# Mutations in a helical minibinder against a Phytophthora Sel1 repeat protein

The binder covered a long, mostly helical surface of a Sel1 repeat family protein from Phytophthora. Tyrosines and aliphatic side chains lined the middle of this surface, with charged residues on either side. Computed interface quality, not measured affinity, decided every outcome below, and all structures were models.

Target sequence: MYMSGTGTEKAMIYVAQNEQEALKWLIKAAEAGDPTAKSRLGEYYAFGKGGVQKDQARAVQYYKEAATAGIIRAQYNLGYLYLTGDGVPKDALQAEALFRKAAEKGFVMAMVNLAQMYRTGYGKVPKDLETARKWLELAAPHDPNAQELLKVMTEHVDATQETTATKY

Starting binder, a pair of helices: DEIEEAEELAEEFEEQIEELRKQMAREFSELLEESEKNGNEEQEAEKLIKLQNDQEEELEDLEEALEFIEEAEEEEE

Modelled complex:
Amino acid sequence: MYMSGTGTEKAMIYVAQNEQEALKWLIKAAEAGDPTAKSRLGEYYAFGKGGVQKDQARAVQYYKEAATAGIIRAQYNLGYLYLTGDGVPKDALQAEALFRKAAEKGFVMAMVNLAQMYRTGYGKVPKDLETARKWLELAAPHDPNAQELLKVMTEHVDATQETTATKY
Amino acid sequence: DEIEEAEELAEEFEEQIEELRKQMAREFSELLEESEKNGNEEQEAEKLIKLQNDQEEELEDLEEALEFIEEAEEEEE
């Protein structure tokens, strides 16, 4: 999807220039041990921001440090990389554990990812529709994608229960 | 009037972001419908997870651009 307009284009150019300056400060903060800066620096290497070359392995290293320090976004991002196998070998159980840490701290996207994994039995994660529904119910007030998933799951259950709800 | 012009730009950009959010929700819903017809639940769940991550990344970029517009408004003051 593409947004257009002279002001929008100027804003996006400024954001790109600002990322180059931010990189300098992120490096200094990360060297000083700031785990939030490490999480942001991981994103820069994951997406090639601020003029760095994309480097998923390096992104994983920064995310691991930030995730160990409790940075929720790094827990989510690292979990995503374990799910996709980018920069680390694919590992659904590690992804689930990291998404759960982030979800337990209120990170809505991790709730949706957890629900998807439980809804389908992703990898070695056991299928568990009740757990999936619980996470989607927590996410739905904040996330339209969670609302759609919950709607589909609810319609599936309602159709099944309608055939058994009637007594003679 | 530079302040009024910047305020109109920010409002227009916010409307574009809101329309993009609606479009992203439709995009997810359409992929979900398509995934319900396919037999490989694990692969389809991974597609939905990847779509959500891409949507979040795009929104973060646009929200940063909006912050730039809002900062320009403050500097014009």

Each step applied several mutations together to the current lead, initially the starting binder. Mutated residues belong to the binder, and the partners they contact belong to the target.

## The central surface and its flanks

Step 1 combined S29H/L48V/I49V/K50Y. Ser29 had hydrogen-bonded to target Glu148, Leu48 had touched Gln116, Ile49 had nestled among Tyr80, Leu83, Asn113 and Gln116, and Lys50 had lain against Tyr80 and Thr84. Predicted affinity fell sharply. No reliable complex emerged, perhaps because two shorter side chains underfilled the centre.

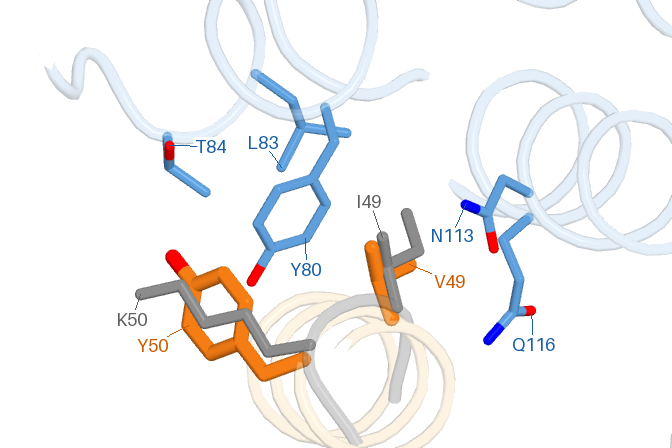
I49V/K50Y near target Tyr80, Leu83 and Thr84, with old side chains gray, new ones orange and target residues blue. Throughout, dashed lines are the polar contacts of just the one model drawn; only those that persist from model to model count as bonds in the text.

In step 2, F13H/F28L/A45F/A65I replaced contacts with target Met3 and Thr8 (Phe13), Asn145 and Leu149 (Phe28), Thr120 (Ala45) and Ala11 (Ala65). This was predicted to impair binding severely. Phe45 reached Leu83, Gln116, Met117 and Tyr122, but the binder shifted, His13 disengaged, Leu28 lost Leu149 and Ile65 only grazed Val15. The added bulk may have displaced the helices.

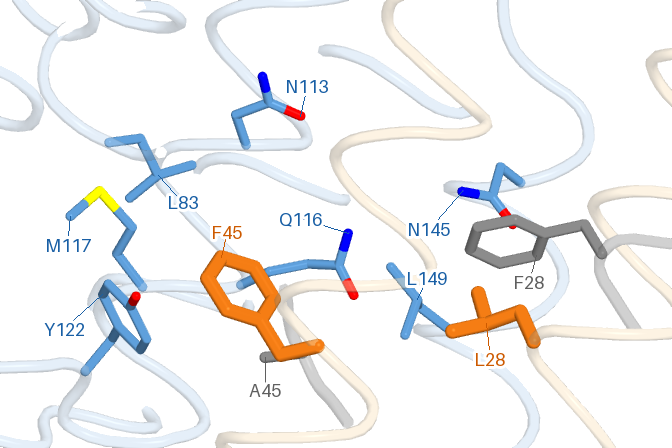
A45F/F28L with target Leu83, Met117, Tyr122 and Leu149.

Step 3 introduced Q16E/L32Y/I49Q/Q52T. Gln16 had touched target Met3, Leu32 had covered Glu148, Leu149 and Val152, and Ile49 had filled the centre. Gln52 had contacted Val112 and hydrogen-bonded to Asn113. A large drop in predicted affinity followed. The binder's placement became uncertain, possibly because two hydrophobic anchors had turned more polar.

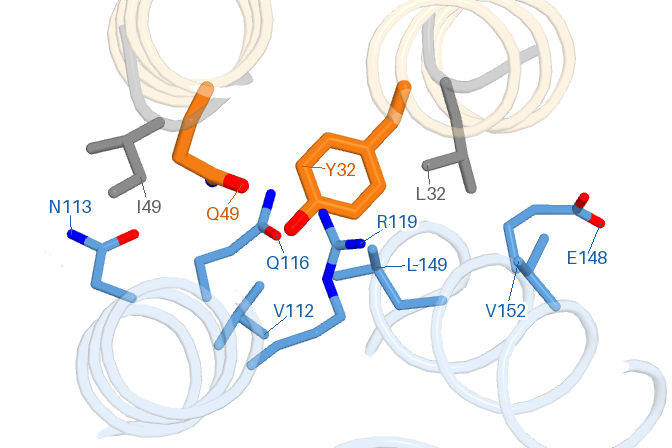
L32Y/I49Q with target Asn113, Gln116, Leu149 and Val152.

Step 4 tested L32M/E36I/E41M/A65F. Leu32 and Glu36 had shared target Val152, Glu41 had touched Thr120 and paired with Lys127, and Ala65 had faced Ala11. Predicted affinity fell. Met32 kept the old contacts, Ile36 added His156, and Phe65 added Lys10 and Tyr14. Met41 gave up the salt bridge, but the contacts did not clearly explain the decline.

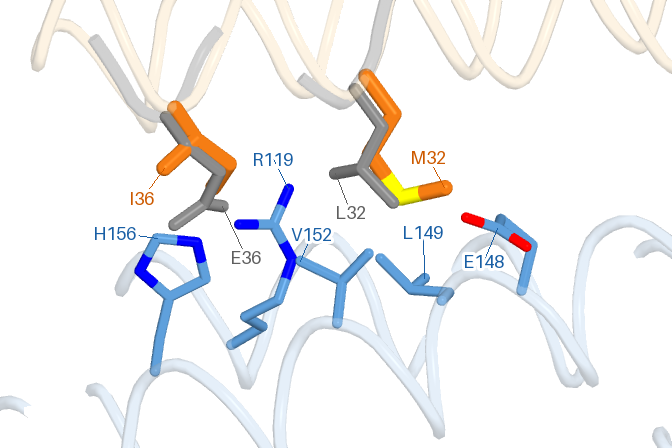
L32M/E36I beside target Leu149, Val152 and His156.

## The charged rim and the groove near Val112

Step 5 made F28Y/E46K/E58N/E64R. Phe28 had rested on target Asn145 and Leu149, Glu58 had brushed Met1, and Glu46 and Glu64 had formed salt bridges with Lys90 and Arg40, respectively. The set was predicted to impair binding. Tyr28 gained a hydrogen bond to Gln116, but Lys46 and Arg64 now faced positive charges, and repulsion probably contributed.

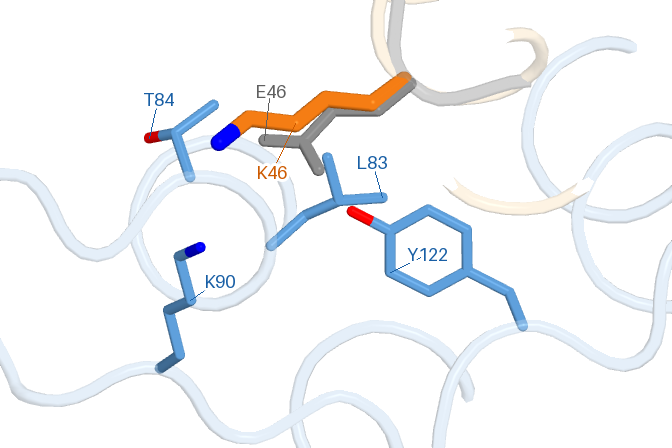
E46K beside target Lys90 and Tyr122.

Step 6 brought in Q16G/F28M/Q52R/L62P. Gln16 and Leu62 had both touched target Met3, Phe28 had met Asn145 and Leu149, and Gln52 had bonded to Asn113. Predicted affinity fell steeply. No dependable binding mode remained. Glycine and proline both disfavor helices and may have weakened the scaffold.

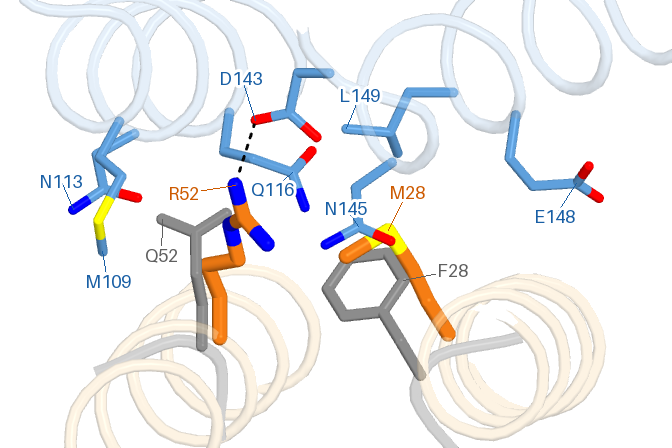
Q52R/F28M near target Met109, Asn113 and Leu149.

In step 7, E42L/Q52P/E60D/F68Q altered contacts with target Tyr122 and the Gly123 backbone (Glu42), Val112 and Asn113 (Gln52), Arg73 (Glu60) and Tyr14 (Phe68). The variant was predicted to bind less well. Asp60 kept the salt bridge and Gln68 bonded to Asn18, but Leu42 and Pro52 lost their predecessors' hydrogen bonds. Proline may also have distorted the helix.

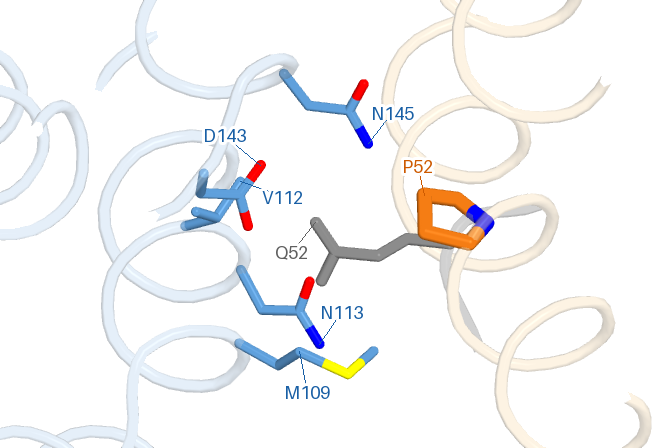
Q52P with target Met109, Val112, Asn113 and Asn145.

Step 8 applied Q16L/F28P/E42V/I69V. The old residues had touched, in order, target Met3, Asn145 and Leu149, Tyr122 and Gly123, and Ala11. These mutations were predicted to impair binding greatly. The model could not settle on a complex. Pro28, which removed an aromatic ring and interrupted a helix, was a plausible cause.

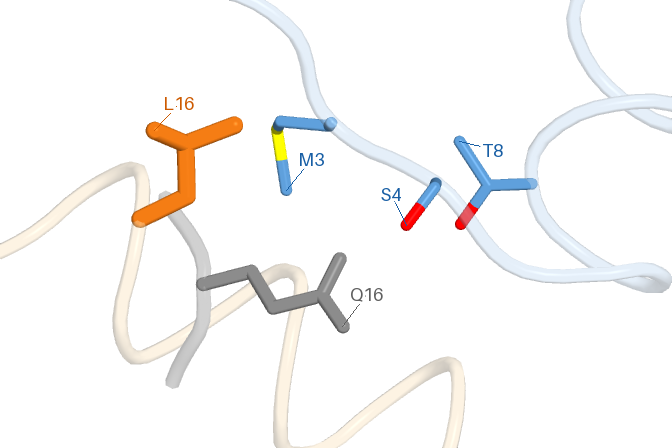
Q16L near target Met3, Ser4 and Thr8.

Step 9 comprised L9K/Q23D/Q52N/E60R. Leu9 had touched target Gly7, Gln23 had skimmed Met1, Gln52 had bonded to Asn113, and Glu60 had paired with Arg73. Predicted affinity was essentially unchanged, and the current lead was retained. Lys9 and Asp23 made no lasting contact, while Asn52 bonded to both Asn113 and Asn145. Arg60 approached Arg40 and Arg73 but paired with Glu43, which may have offset the repulsion.

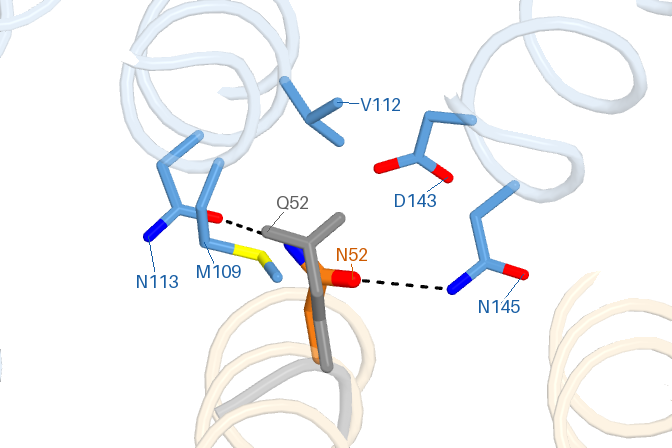
Q52N with target Met109, Asn113 and Asn145.

## The Tyr122 loop and the outer helices

Step 10 introduced A25I/E42I/E46L/F68W. Ala25 had touched target Pro144, and Phe68 had touched Tyr14. Glu42 had bonded to Gly123, while Glu46 had engaged Leu83, Lys90 and Tyr122. Predicted affinity dropped substantially. The binder moved and Trp68 lost contact. Ile42 and Leu46 still packed against the target but could not supply the glutamates' polar bonds, which probably helped position the helix.

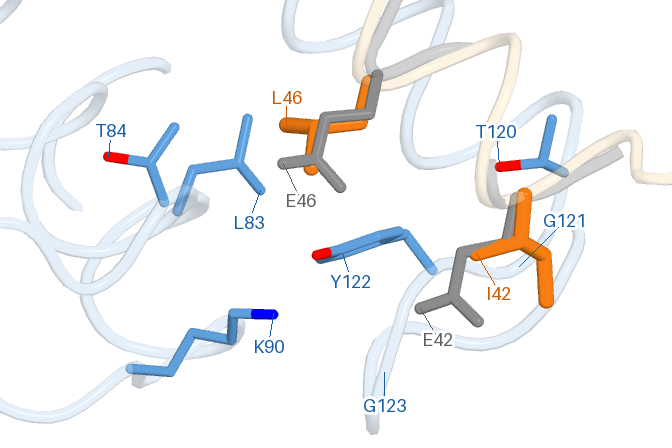
E46L/E42I with target Leu83, Lys90, Tyr122 and Gly123.

In step 11, F28L/L48F/E60Q/F68Q changed residues that had met target Asn145 and Leu149, Gln116, Arg73 and Tyr14, respectively. Binding was predicted to weaken. Phe48 added Val112 and Leu149, and Gln60 hydrogen-bonded to Glu43 and Arg73. However, Leu28 lost Leu149 and Gln68 disengaged, suggesting that the new ring did not compensate for the two removed.

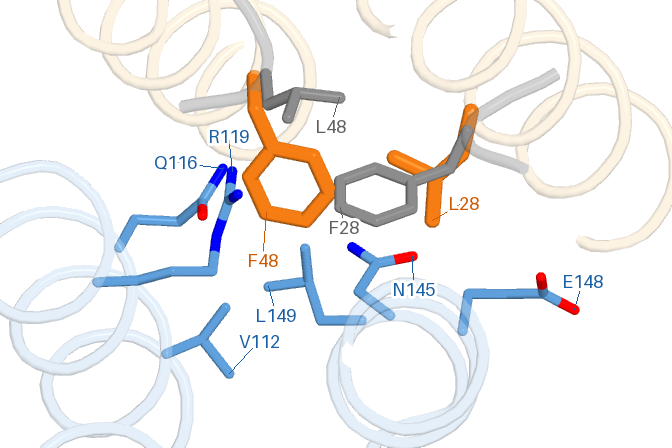
L48F/F28L near target Val112, Gln116 and Leu149.

Step 12 tested E42T/K50M/E57W/E60D. Glu42 had engaged target Tyr122 and Gly123, Lys50 had lain on Tyr80 and Thr84, Glu57 had touched Phe47, and Glu60 had paired with Arg73. Predicted affinity held about level, so the mutations were not adopted. Thr42 lost the backbone bond but added Thr120, and Trp57 added Glu43. Met50 and Asp60 preserved the old contacts, which may explain the tolerance.

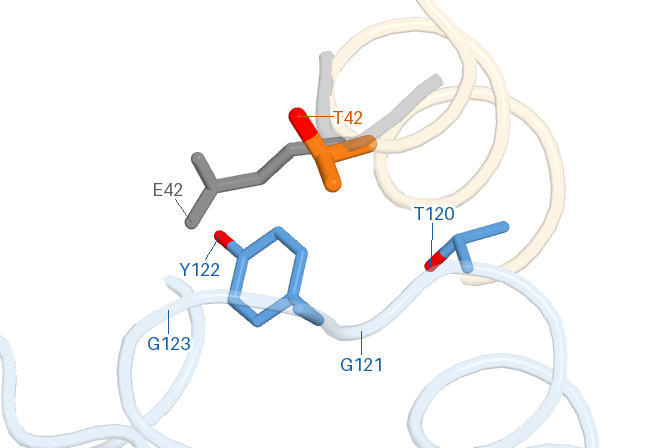
E42T beside target Thr120, Tyr122 and Gly123.

Step 13 combined F28L/S29H/D61I/A65Y. Phe28 had covered target Asn145 and Leu149, Ser29 had bonded to Glu148, Asp61 had paired with Lys49, and Ala65 had faced Ala11. Predicted affinity declined. Leu28 and His29 retained their partners, and Tyr65 added Met12 and Val15. Ile61 forfeited the salt bridge, and contacts with Val152 and Leu83 loosened elsewhere, possibly because the large Tyr65 disturbed the fit.

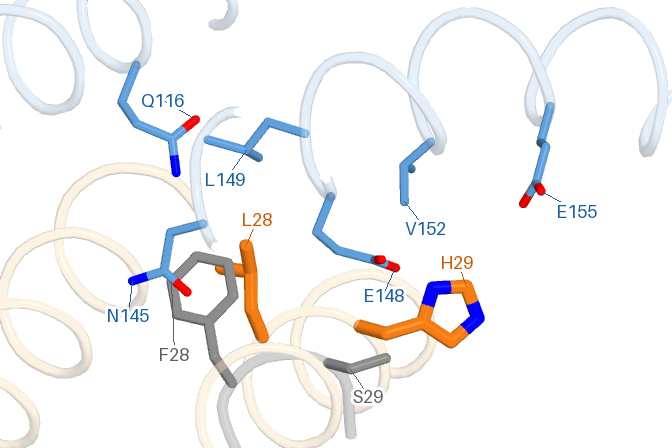
F28L/S29H with target Asn145, Glu148 and Leu149.

## The surface around Met109 and Phe47

Step 14 made E41I/L48I/E56Y/E57R. Glu41 had contacted target Thr120 and Lys127, while the other three had touched Gln116, Met109 and Phe47, respectively. Predicted affinity barely moved, and the current lead stayed. Ile48 and Arg57 kept their partners. Tyr56 extended to Tyr76 and Phe107, perhaps balancing the salt bridge lost at Ile41.

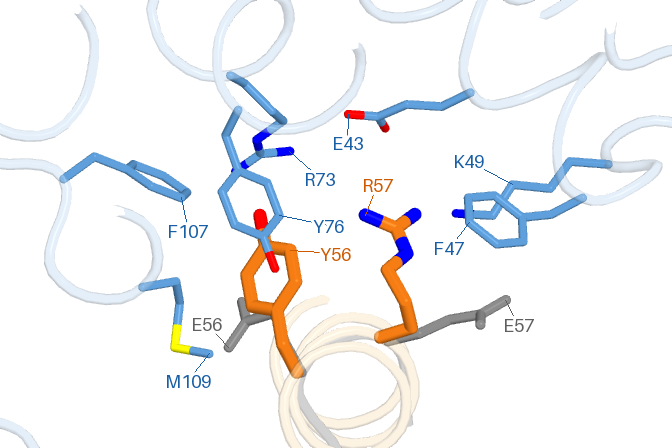
E57R/E56Y near target Phe47, Tyr76, Phe107 and Met109.

Step 15 applied Q16K/E46R/Q52M/E60K. Gln16 had touched target Met3, Gln52 had bonded to Asn113, and Glu46 and Glu60 had paired with Lys90 and Arg73. The combination was predicted to impair binding severely. No trustworthy complex was obtained. Since a positive residue at position 60 had been tolerated in step 9, the charge reversal facing Lys90 was the likelier contributor.

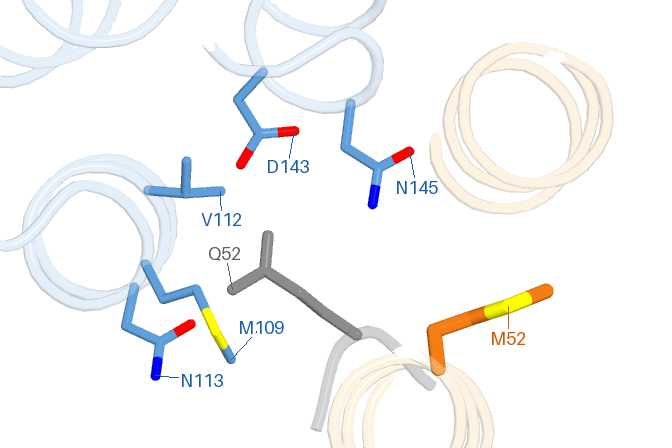
Q52M with target Met109, Val112 and Asn113.

Step 16 introduced L9I/F28Y/S29K/Q52Y. Leu9 had touched target Gly7, Phe28 had met Asn145 and Leu149, Ser29 had bonded to Glu148, and Gln52 had engaged Val112 and Asn113. Predicted affinity rose, and this variant became the current lead. Ile9 and Lys29 stayed against Gly7 and Glu148, and Tyr28 bonded to Gln116. Tyr52 spread over Met109, Val112 and Asp143, hydrogen-bonding to the aspartate. Its ring and hydroxyl plausibly suited this partly nonpolar groove, although no variant isolated their effect.

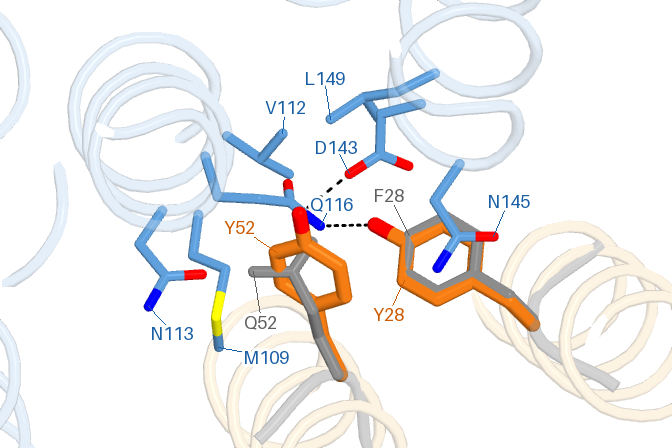
Q52Y/F28Y with target Met109, Val112, Gln116 and Asp143.

Step 17 added A25E/E36L/A45V/E57Y. In the current lead, Ala25 had touched target Pro144, Glu36 had contacted Val152 and paired with Arg119, Ala45 had met Thr120, and Glu57 had lain on Phe47. The set was predicted to improve binding and was carried forward. Glu25 and Leu36 kept Pro144 and Val152, and Val45 added Tyr122. Tyr57 retained Phe47 while hydrogen-bonding to Arg73 and Asn77. Binder Asn40 also engaged Arg119 and Thr120. Together, these gains apparently outweighed the salt bridges lost at binder positions 36 and 41.

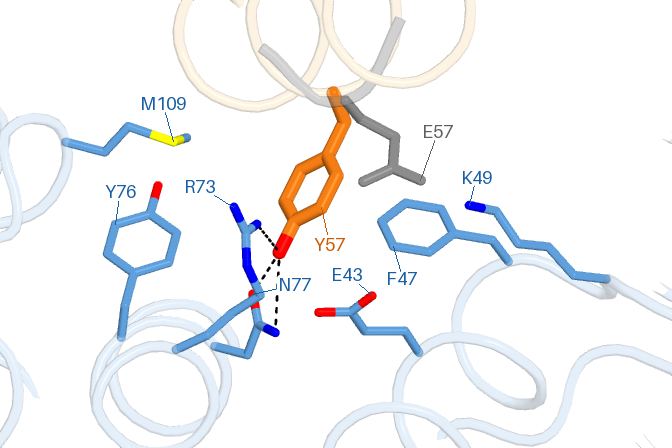
E57Y with target Phe47, Arg73 and Asn77.

## The interface as a whole

The best design carried the mutations of steps 16 and 17. Its interface was modelled with confidence, and it was predicted to bind better than the starting binder.

Final sequence: DEIEEAEEIAEEFEEQIEELRKQMEREYKELLEESLKNGNEEQEVEKLIKLYNDQEYELEDLEEALEFIEEAEEEEE

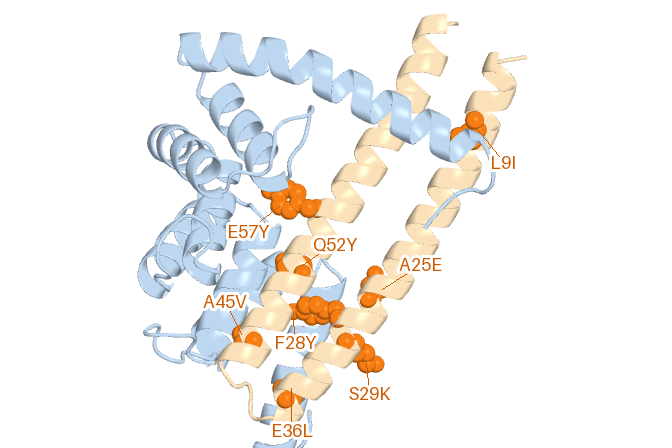
The final complex, with the target pale blue, the binder pale orange and the changed side chains as orange spheres.

Because mutations were always grouped, the preferences at individual positions remained inferences. The predictions favored an aliphatic core, with binder Ile49 against target Tyr80 and Leu83, Leu32 and Leu36 around Val152, and a modest Val45 against Thr120 and Tyr122. They favored tyrosines at binder positions 28, 52 and 57, where a ring could pack while its hydroxyl reached target Gln116, Asp143, or Arg73 and Asn77. Binder Asn53 supplied a further hydrogen bond to Tyr76, and Phe68 covered Tyr14.

At the rim, the predictions favored acidic residues at binder positions 46, 61 and 64, opposite target Lys90, Lys49 and Arg40. Positions 42 and 60 were more tolerant. Predicted affinity fell in variants that placed proline in a helix, shortened Ile49 or made it polar, replaced Glu46 or Phe68, or put bulky residues at positions 45 or 65.